The target was a DUF4189 domain-containing protein from an unclassified member of the Cyanobacteriota. Its binding site centered on a strand, the loop that follows it, and a helix with exposed acidic side chains.

Target sequence: MKFAMQTTKLWLASLGLMATATAVRAEPPGVFYSWRATNTDVPQCITQAEEALMAQNLTAIQADATSVAGRSEDITAVFICLDNAVSTPASTTVMIIVAGTDDEQTVAMREALKTSF

The binder was an antibody Fv, with this starting sequence: VH: QVQLQQSGAELVKPGASVKLSCTPSGFSINRVGIQWVKQRPEQGLEWIGRIFARFDDIKYDPKFQGKATITADTSSNTAYLQLSSLTSEDTAVYYCASGAPGGKNPYIFDYWGQGTTVTVSS VL: DIEMTQSPSSLGVSVGEKVTMSCKSSQNLFDDDNGDNLLAWYQQKPGQSPKLLIYWASTRASGVPDRFTGTGSGTDFTLTISSVKAEDLAVYYCQQFFYLPVTFGAGTKLELK

Here is the predicted structure of the unmutated complex.
């Protein structure tokens, strides 16, 4: 909610100048993703993902055994590292998920993270 | 510039244990997998196992299960290989190895330590 | 385990000669998902640690002279030294990293005459 609008009690209301900030209805954030196979272990995939987030100046980096996330003011990005033990023992699928308020910027971040990884 | 520093030579008796160390120089052990490789005189190279210290994720060649114990201490930036119940078959040079930080694959060994000679004799 | 077979076990050559050595794996080392052969070559000079020469079968490591060339795919791999120098006296090992445990060939010893 933007801060207050000014209201006049006169029924003409025309002179109660409202310094209203028009509330922009929040839209759901755009979510964009990609994935590919890599020939590495999950721990190395997580390390590479964390370094890619830092290279793109994302902060508040949080990692667990299979994922790592980072944030900026308008973007949240997550890497997920999936063990493909069924196909090959050292195969890992990396998934990149980026959410943000501006679709063009969010897609650009996804592409930047793909390259940085 | 030496990127992996190993502990010095060991002369030990059969049945004893020994603990070897490997310390990266110029980068954190948390950025790489530390590999251990055995080389007996006039024989080839045998991979023992590796540790990703950040996650305490350890894998061994089954042939070294029960013989080798791989650990790490992130506060000292050091990985360790412990060999137990030593026999003459354990007389070898032991290398640590790793990929480069931010590297292409952890099993491409860009860096090797200088090796630690373990001699088992009575 | 993937068995790595190197031949010959030793090889005598003169300075300036072309040298070719073979590495064969018991299984296909081509990673269809990434388009790489998961094979590396190492050089070990007397009294020294191994040194990475080639990775992904054909990519030369940083600082490795261009006289060293890796070729091959799948199960059959070759290391070639186009013009041998005296400093190339070493044992050469191939390594697969397609499956754990990582395994090495028994080595090819290069001897200069």
């Amino acid at each position: 909610m933007k801060f207050a609008m000014q209201t006049t009690k006169l029924w003409l209301a025309s002179l109660g100048l409202m310094a209203t900030a028009t509330a922009v209805r929040a839209e759901p954030p755009g979510v964009f993703y990609s994935w590919r196979a890599t020939n590495t272990d999950v721990p190395q995939c997580i390390t590479q993902a964390e370094e890619a987030l830092m290279a793109q100046n994302l902060t508040a980096i949080q990692a667990d055994a299979t994922s790592v996330a980072g944030r900026s003011e308008d973007i949240t990005a997550v890497f997920i590292c999936l063990d493909n033990a069924v196909s090959t023992p050292a195969s890992t699928t990396v998934m990149i998920i980026v959410a943000g308020t501006d679709d063009e910027q969010t897609v650009a971040m996804r592409e930047a993270l793909k390259t940085s990884f | 510039q030496v990127q992996l520093q190993q502990s010095g030579a060991e002369l030990v008796k059969p049945g004893a244990s020994v603990k070897l160390s490997c310390t990266p120089s110029g980068f954190s052990i948390n950025r790489v997998g530390i590999q251990w490789v055995k080389q007996r005189p006039e024989q080839g190279l045998e991979w023992i196992g590796r540790i990703f210290a950040r996650f305490d994720d350890i894998k061994y060649d089954p042939k070294f299960q029960g013989k080798a114990t791989i650990t790490a201490d992130t506060s000292s930036n050091t990985a360790y290989l412990q060999l137990s119940s030593l026999t003459s078959e354990d007389t070898a040079v032991y290398y640590c190895a790793s990929g480069a930080p931010g590297g292409k694959n952890p099993y491409i060994f860009d860096y090797w330590g200088q090796g630690t000679t373990v001699t088992v004799s009575s | 385990d993937i068995e790595m077979t190197q031949s010959p076990s030793s090889l005598g050559v003169s300075v300036g000669e072309k040298v070719t050595m073979s590495c064969k794996s018991s299984q296909n080392l081509f990673d269809d998902d990434n388009g790489d052969n998961l094979l590396a070559w190492y050089q070990q000079k007397p009294g020294q640690s191994p040194k990475l020469l080639i990775y992904w079968a054909s990519t030369r490591a940083s600082g490795v002279p261009d006289r060293f060339t890796g070729t091959g795919s799948g199960t059959d791999f070759t290391l070639t030294i186009s013009s041998v120098k005296a400093e190339d006296l070493a044992v050469y090992y191939c390594q697969q990293f397609f499956y754990l445990p990582v395994t090495f060939g028994a080595g090819t010893k290069l001897e200069l005459k």

Residues are numbered sequentially along each chain, without a standard antibody scheme, and binder residues are labelled heavy or light. Nothing was measured at the bench, so all structures and binding outcomes here are computational predictions.

At the start, heavy Arg31, Arg50 and Arg54 formed salt bridges with target Glu51, Asp41 and Glu50, respectively. Heavy Phe52 and Phe55 of CDR-H2 lay against the beginning of the helix, around target Pro43. CDR-H3 met target Asn39, Asp41 and Gln44, while the light chain covered target Ala37 to Asn39, along with Thr88 and Pro89.

## Design 1: heavy P106D

Heavy P106D, in CDR-H3, ranked worse than the starting design. The proline had rested against target Gln44. The aspartate variant could not be placed reliably on the target, leaving no new contacts to explain the result.

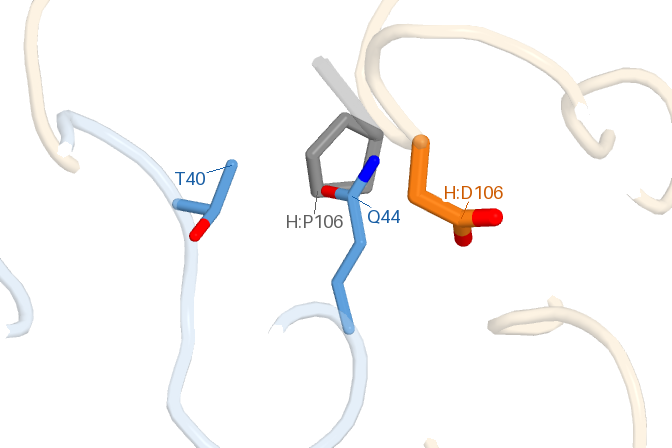
Heavy P106D is shown near target Thr40 and Gln44, with the old side chain gray, the new one orange and target residues blue. These views use one predicted model apiece and draw its polar contacts as dashes; the discussion ignores those that don't recur across predictions.

## Design 2: heavy P106E

Heavy P106E outperformed the starting design in silico and became the running best. Glutamate kept the contact with target Gln44, added packing against Thr40 and Asp41, and hydrogen-bonded to the Asp41 backbone. Its reach may have compensated for bringing two negative charges close together.

Elsewhere, the heavy Gly102 backbone gained a hydrogen bond to target Glu51, and heavy Lys104 bonded to the backbones of target Ser116 and Phe117. Heavy Phe52 lost contact with target Asp41.

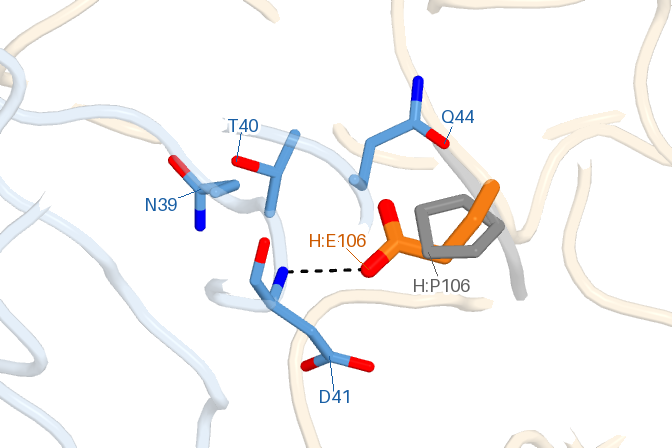
Heavy P106E is shown with target Asn39, Thr40, Asp41 and Gln44.

## Design 3: heavy F55V

Heavy F55V, in CDR-H2, was strongly disfavored by the calculation. The phenylalanine had covered target Pro43 and Ile46, and the variant yielded no dependable bound structure. Valine is also hydrophobic, but was probably too short to span this patch.

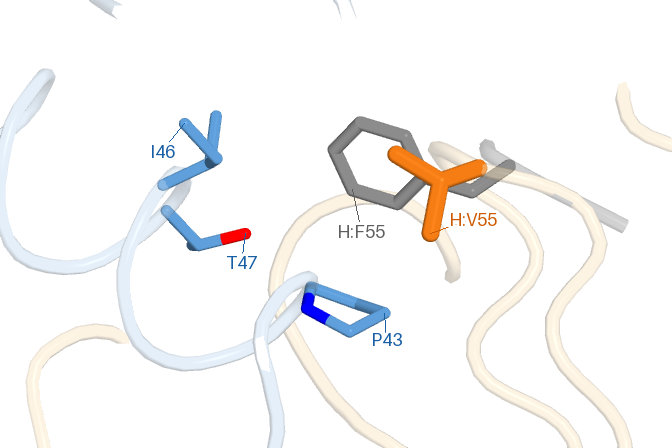
Heavy F55V is overlaid on the earlier pose beside target Pro43, Ile46 and Thr47.

## Design 4: light L100Y

Light L100Y, in CDR-L3, left predicted binding about the same and was not kept. Leucine had made no consistent contact, whereas tyrosine hydrogen-bonded to target Asp41 and leaned against Pro89. The added contacts brought no clear advantage, perhaps because burying a polar group also costs it hydrogen bonds to water.

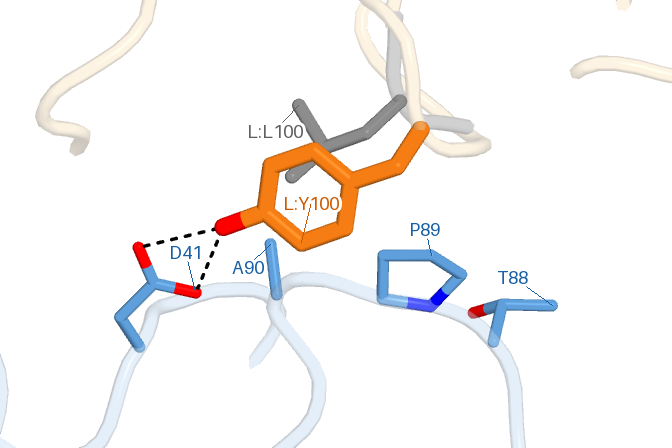
Light L100Y is shown with target Asp41, Thr88, Pro89 and Ala90.

## Design 5: light D33T and Y99V

Light D33T in CDR-L1 and light Y99V in CDR-L3 together came out ahead in the prediction, and both were carried forward. Threonine lay against target Ala37, as aspartate had. Valine did not maintain the tyrosine's contacts with target Thr88 and Pro89, but light Phe98 now reached the former and light Leu38 the latter. Heavy Gly102 lost its hydrogen bond to target Glu51. Repacking of the light chain may have helped, though neither substitution can be credited alone.

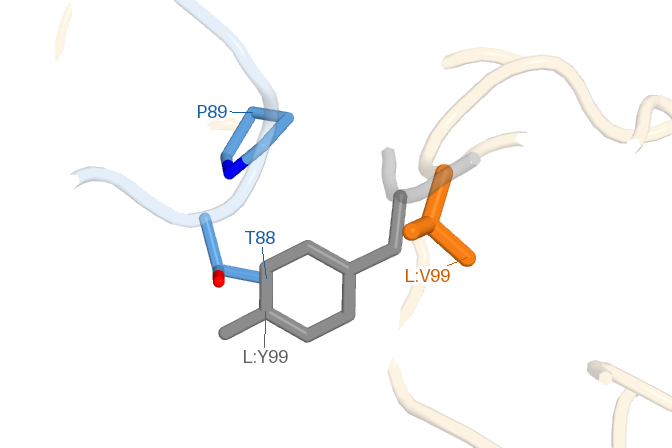
Light Y99V is shown beside target Thr88 and Pro89.

## Design 6: heavy Y107F

Heavy Y107F, in CDR-H3, underperformed the running best in silico. The tyrosine had only grazed target Asp41 at this stage, and phenylalanine held no lasting contact. Neighboring heavy Glu106 lost its packing against target Thr40 and Gln44 and its bond to the Asp41 backbone, although its own backbone gained a bond to Gln44. Heavy Asp57 also came close to the like-charged target Asp41. The tyrosine hydroxyl may therefore have helped organize its surroundings.

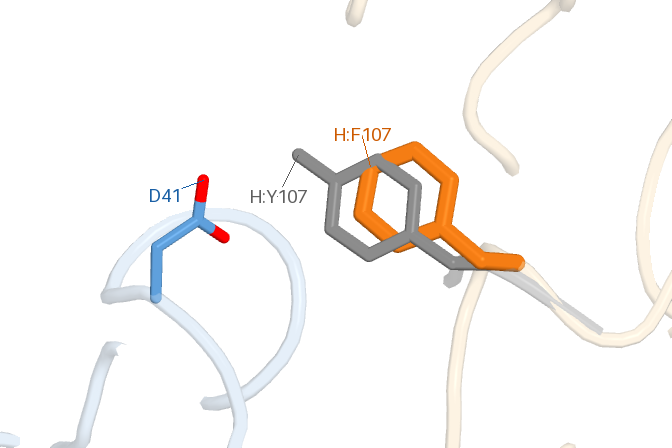
Heavy Y107F is shown near target Asp41.

## Design 7: heavy R54L and light F98L

With heavy R54L in CDR-H2 and light F98L in CDR-L3, predicted binding was much weaker. The arginine had formed a salt bridge with target Glu50, and the phenylalanine had rested on target Thr88 and Pro89. No reliable pose emerged for the variant. Losing the charge, the ring or both could have been responsible.

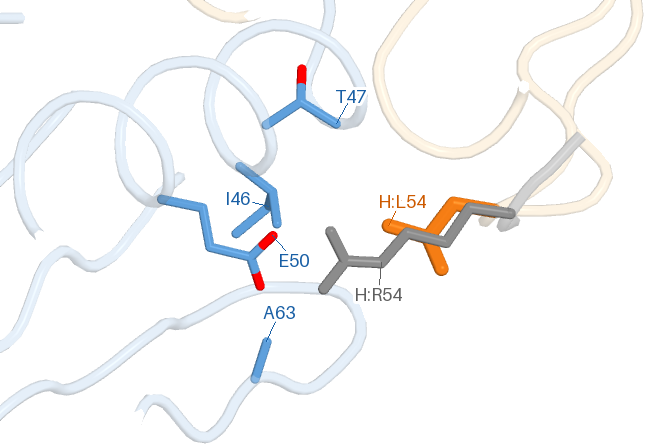
Heavy R54L is overlaid on the earlier pose near target Ile46, Thr47, Glu50 and Ala63.

## Design 8: heavy E106R

Heavy E106R ranked far worse than the running best. Glutamate had bonded to the backbone of target Asp41 despite their shared charge. Arginine formed no salt bridge there, instead lying against target Asn39 and Thr40 and bonding to the backbones of Asn39 and Ala90. Hydrogen bonds from heavy Asn105 and light Asp31 to target Asn39 disappeared, as did one from heavy Lys104 to target Ser116. Fit apparently mattered more here than complementary charge.

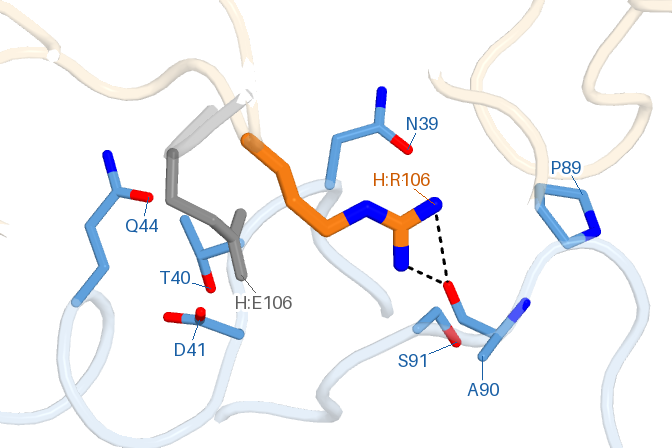
Heavy E106R is shown near target Asn39, Thr40, Asp41 and Ala90, with the old binder overlaid on the new pose.

## Design 9: heavy N105L

The calculation strongly disfavored heavy N105L, in CDR-H3. Asparagine had hydrogen-bonded to both the backbone and side chain of target Asn39, which leucine merely brushed. Heavy Lys59 gained contact with target Asp41, but heavy Glu106, light Leu38 and light Phe98 each lost some packing. The amide probably served as an anchor that a nonpolar side chain of similar size could not replace.

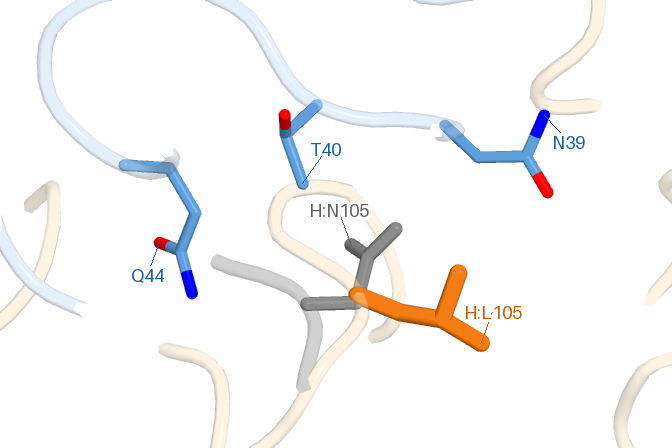
Heavy N105L is shown with target Asn39, Thr40 and Gln44.

## Design 10: heavy F52P

Heavy F52P, in CDR-H2, came out far behind in the prediction. The aromatic ring had sat against target Pro43 and Gln44, and the variant's placement was uncertain. Proline removed that broad surface and may also have distorted the loop by restricting its backbone.

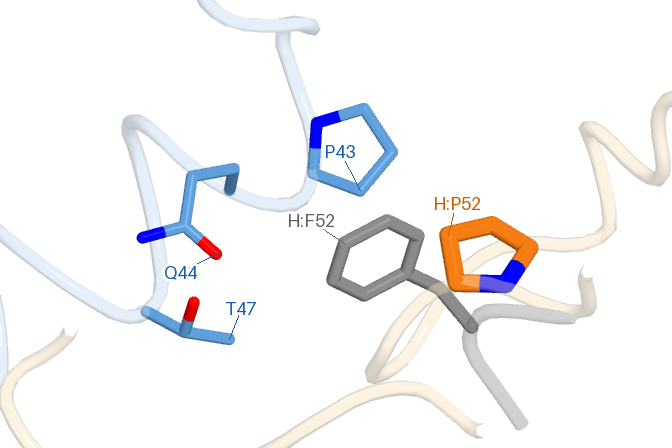
Heavy F52P is overlaid on the earlier pose beside target Pro43, Gln44 and Thr47.

## Design 11: heavy G102Y

Predicted binding was much weaker with heavy G102Y, in CDR-H3. Glycine had only skimmed target Glu51, while tyrosine packed against it, so the contacts did not explain the decline. The loop may have needed glycine's small size or backbone freedom.

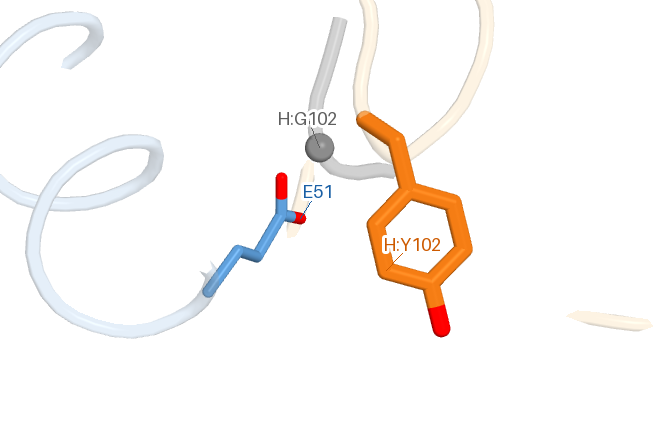
Heavy G102Y is shown beside target Glu51.

## Design 12: heavy Y107K

Heavy Y107K was favored by the calculation and became the running best. Lysine replaced a marginal contact with target Asp41 with a hydrogen bond to the Asn39 backbone. Light Asp31 lost its bond to target Asn39, and light Leu38 its contact with target Pro89. Since phenylalanine had ranked worse here, the position seemed to suit a hydrogen-bond donor, particularly a flexible, positive one near acidic residues.

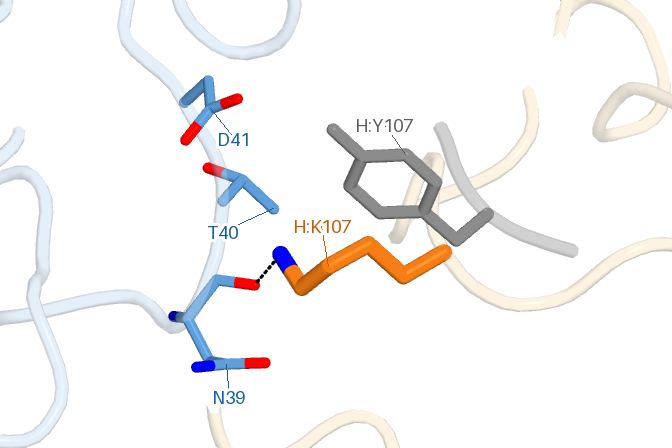
Heavy Y107K is shown with target Asn39, Thr40 and Asp41.

## Design 13: heavy G102Y and K104H

Heavy G102Y and K104H together underperformed by a wide margin in silico. Tyrosine again lay against target Glu51. The lysine had bonded to the backbones of target Ser116 and Phe117 and rested on Phe117, whereas histidine only grazed target Gln48. Heavy Phe55 gained contact with target Ala65. Because heavy G102Y alone had already ranked far worse, the histidine's own effect remained unclear.

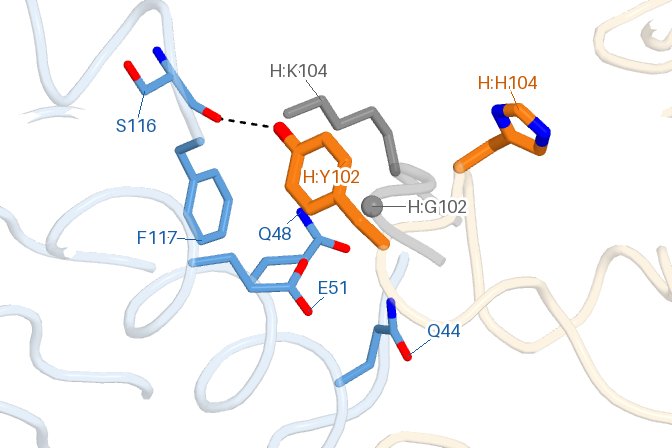
Heavy K104H and G102Y are shown with target Gln48, Glu51, Ser116 and Phe117.

## Design 14: heavy E106D

Heavy E106D ranked worse, so glutamate stayed. Aspartate preserved the bond to the target Asp41 backbone and the packing against Asp41 and Gln44, but no longer reached Thr40. Target Asp41 exchanged its salt bridge with heavy Lys59 for one with heavy Lys107 and regained contact with heavy Phe52. The shorter acid probably retained the charge repulsion with less packing to offset it.

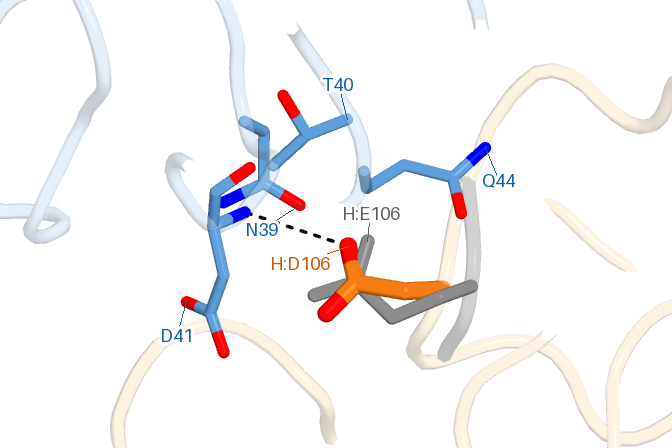
Heavy E106D is shown with target Asn39, Thr40, Asp41 and Gln44.

## The overall best

Design 12 was the overall best, carrying heavy P106E and Y107K with light D33T and Y99V. It ranked far better than the start, and its interface was predicted with confidence.

Final sequence: VH: QVQLQQSGAELVKPGASVKLSCTPSGFSINRVGIQWVKQRPEQGLEWIGRIFARFDDIKYDPKFQGKATITADTSSNTAYLQLSSLTSEDTAVYYCASGAPGGKNEKIFDYWGQGTTVTVSS VL: DIEMTQSPSSLGVSVGEKVTMSCKSSQNLFDDTNGDNLLAWYQQKPGQSPKLLIYWASTRASGVPDRFTGTGSGTDFTLTISSVKAEDLAVYYCQQFFVLPVTFGAGTKLELK

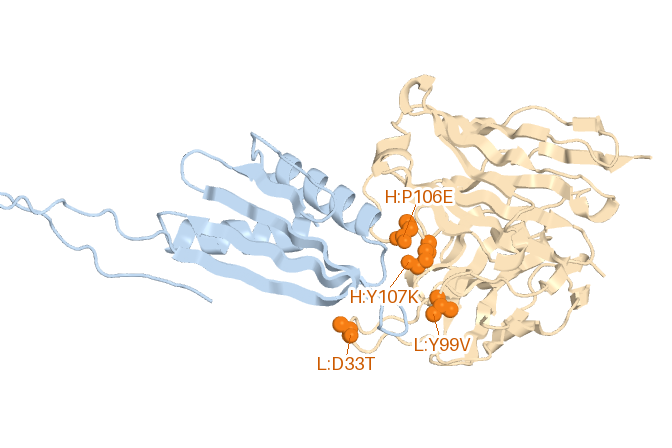
The final complex is shown with the target pale blue, the binder pale orange and the side chains that differ from the start as orange spheres.

## What this target wants

The predictions favored an interface carried mainly by the heavy chain. Aromatic rings at heavy 52 and 55 covered the patch around target Pro43. Heavy Arg31 and Arg54 paired with target Glu51 and Glu50, and heavy Arg50 and Lys59 with target Asp41, although none of these charges was tested alone.

In CDR-H3, the calculation favored glycine at heavy 102, an amide at 105, the longer acid at 106 and lysine at 107. Heavy residues 104 to 107 all hydrogen-bonded to the target backbone. At the edge, light Thr33 and Val99 were favored as a pair and rested against target Ala37 and Pro89 in the final model.

The predictions argued against removing the CDR-H2 rings, adding bulk at heavy 102, making heavy 105 or 107 nonpolar, and shortening heavy Glu106 or reversing its charge.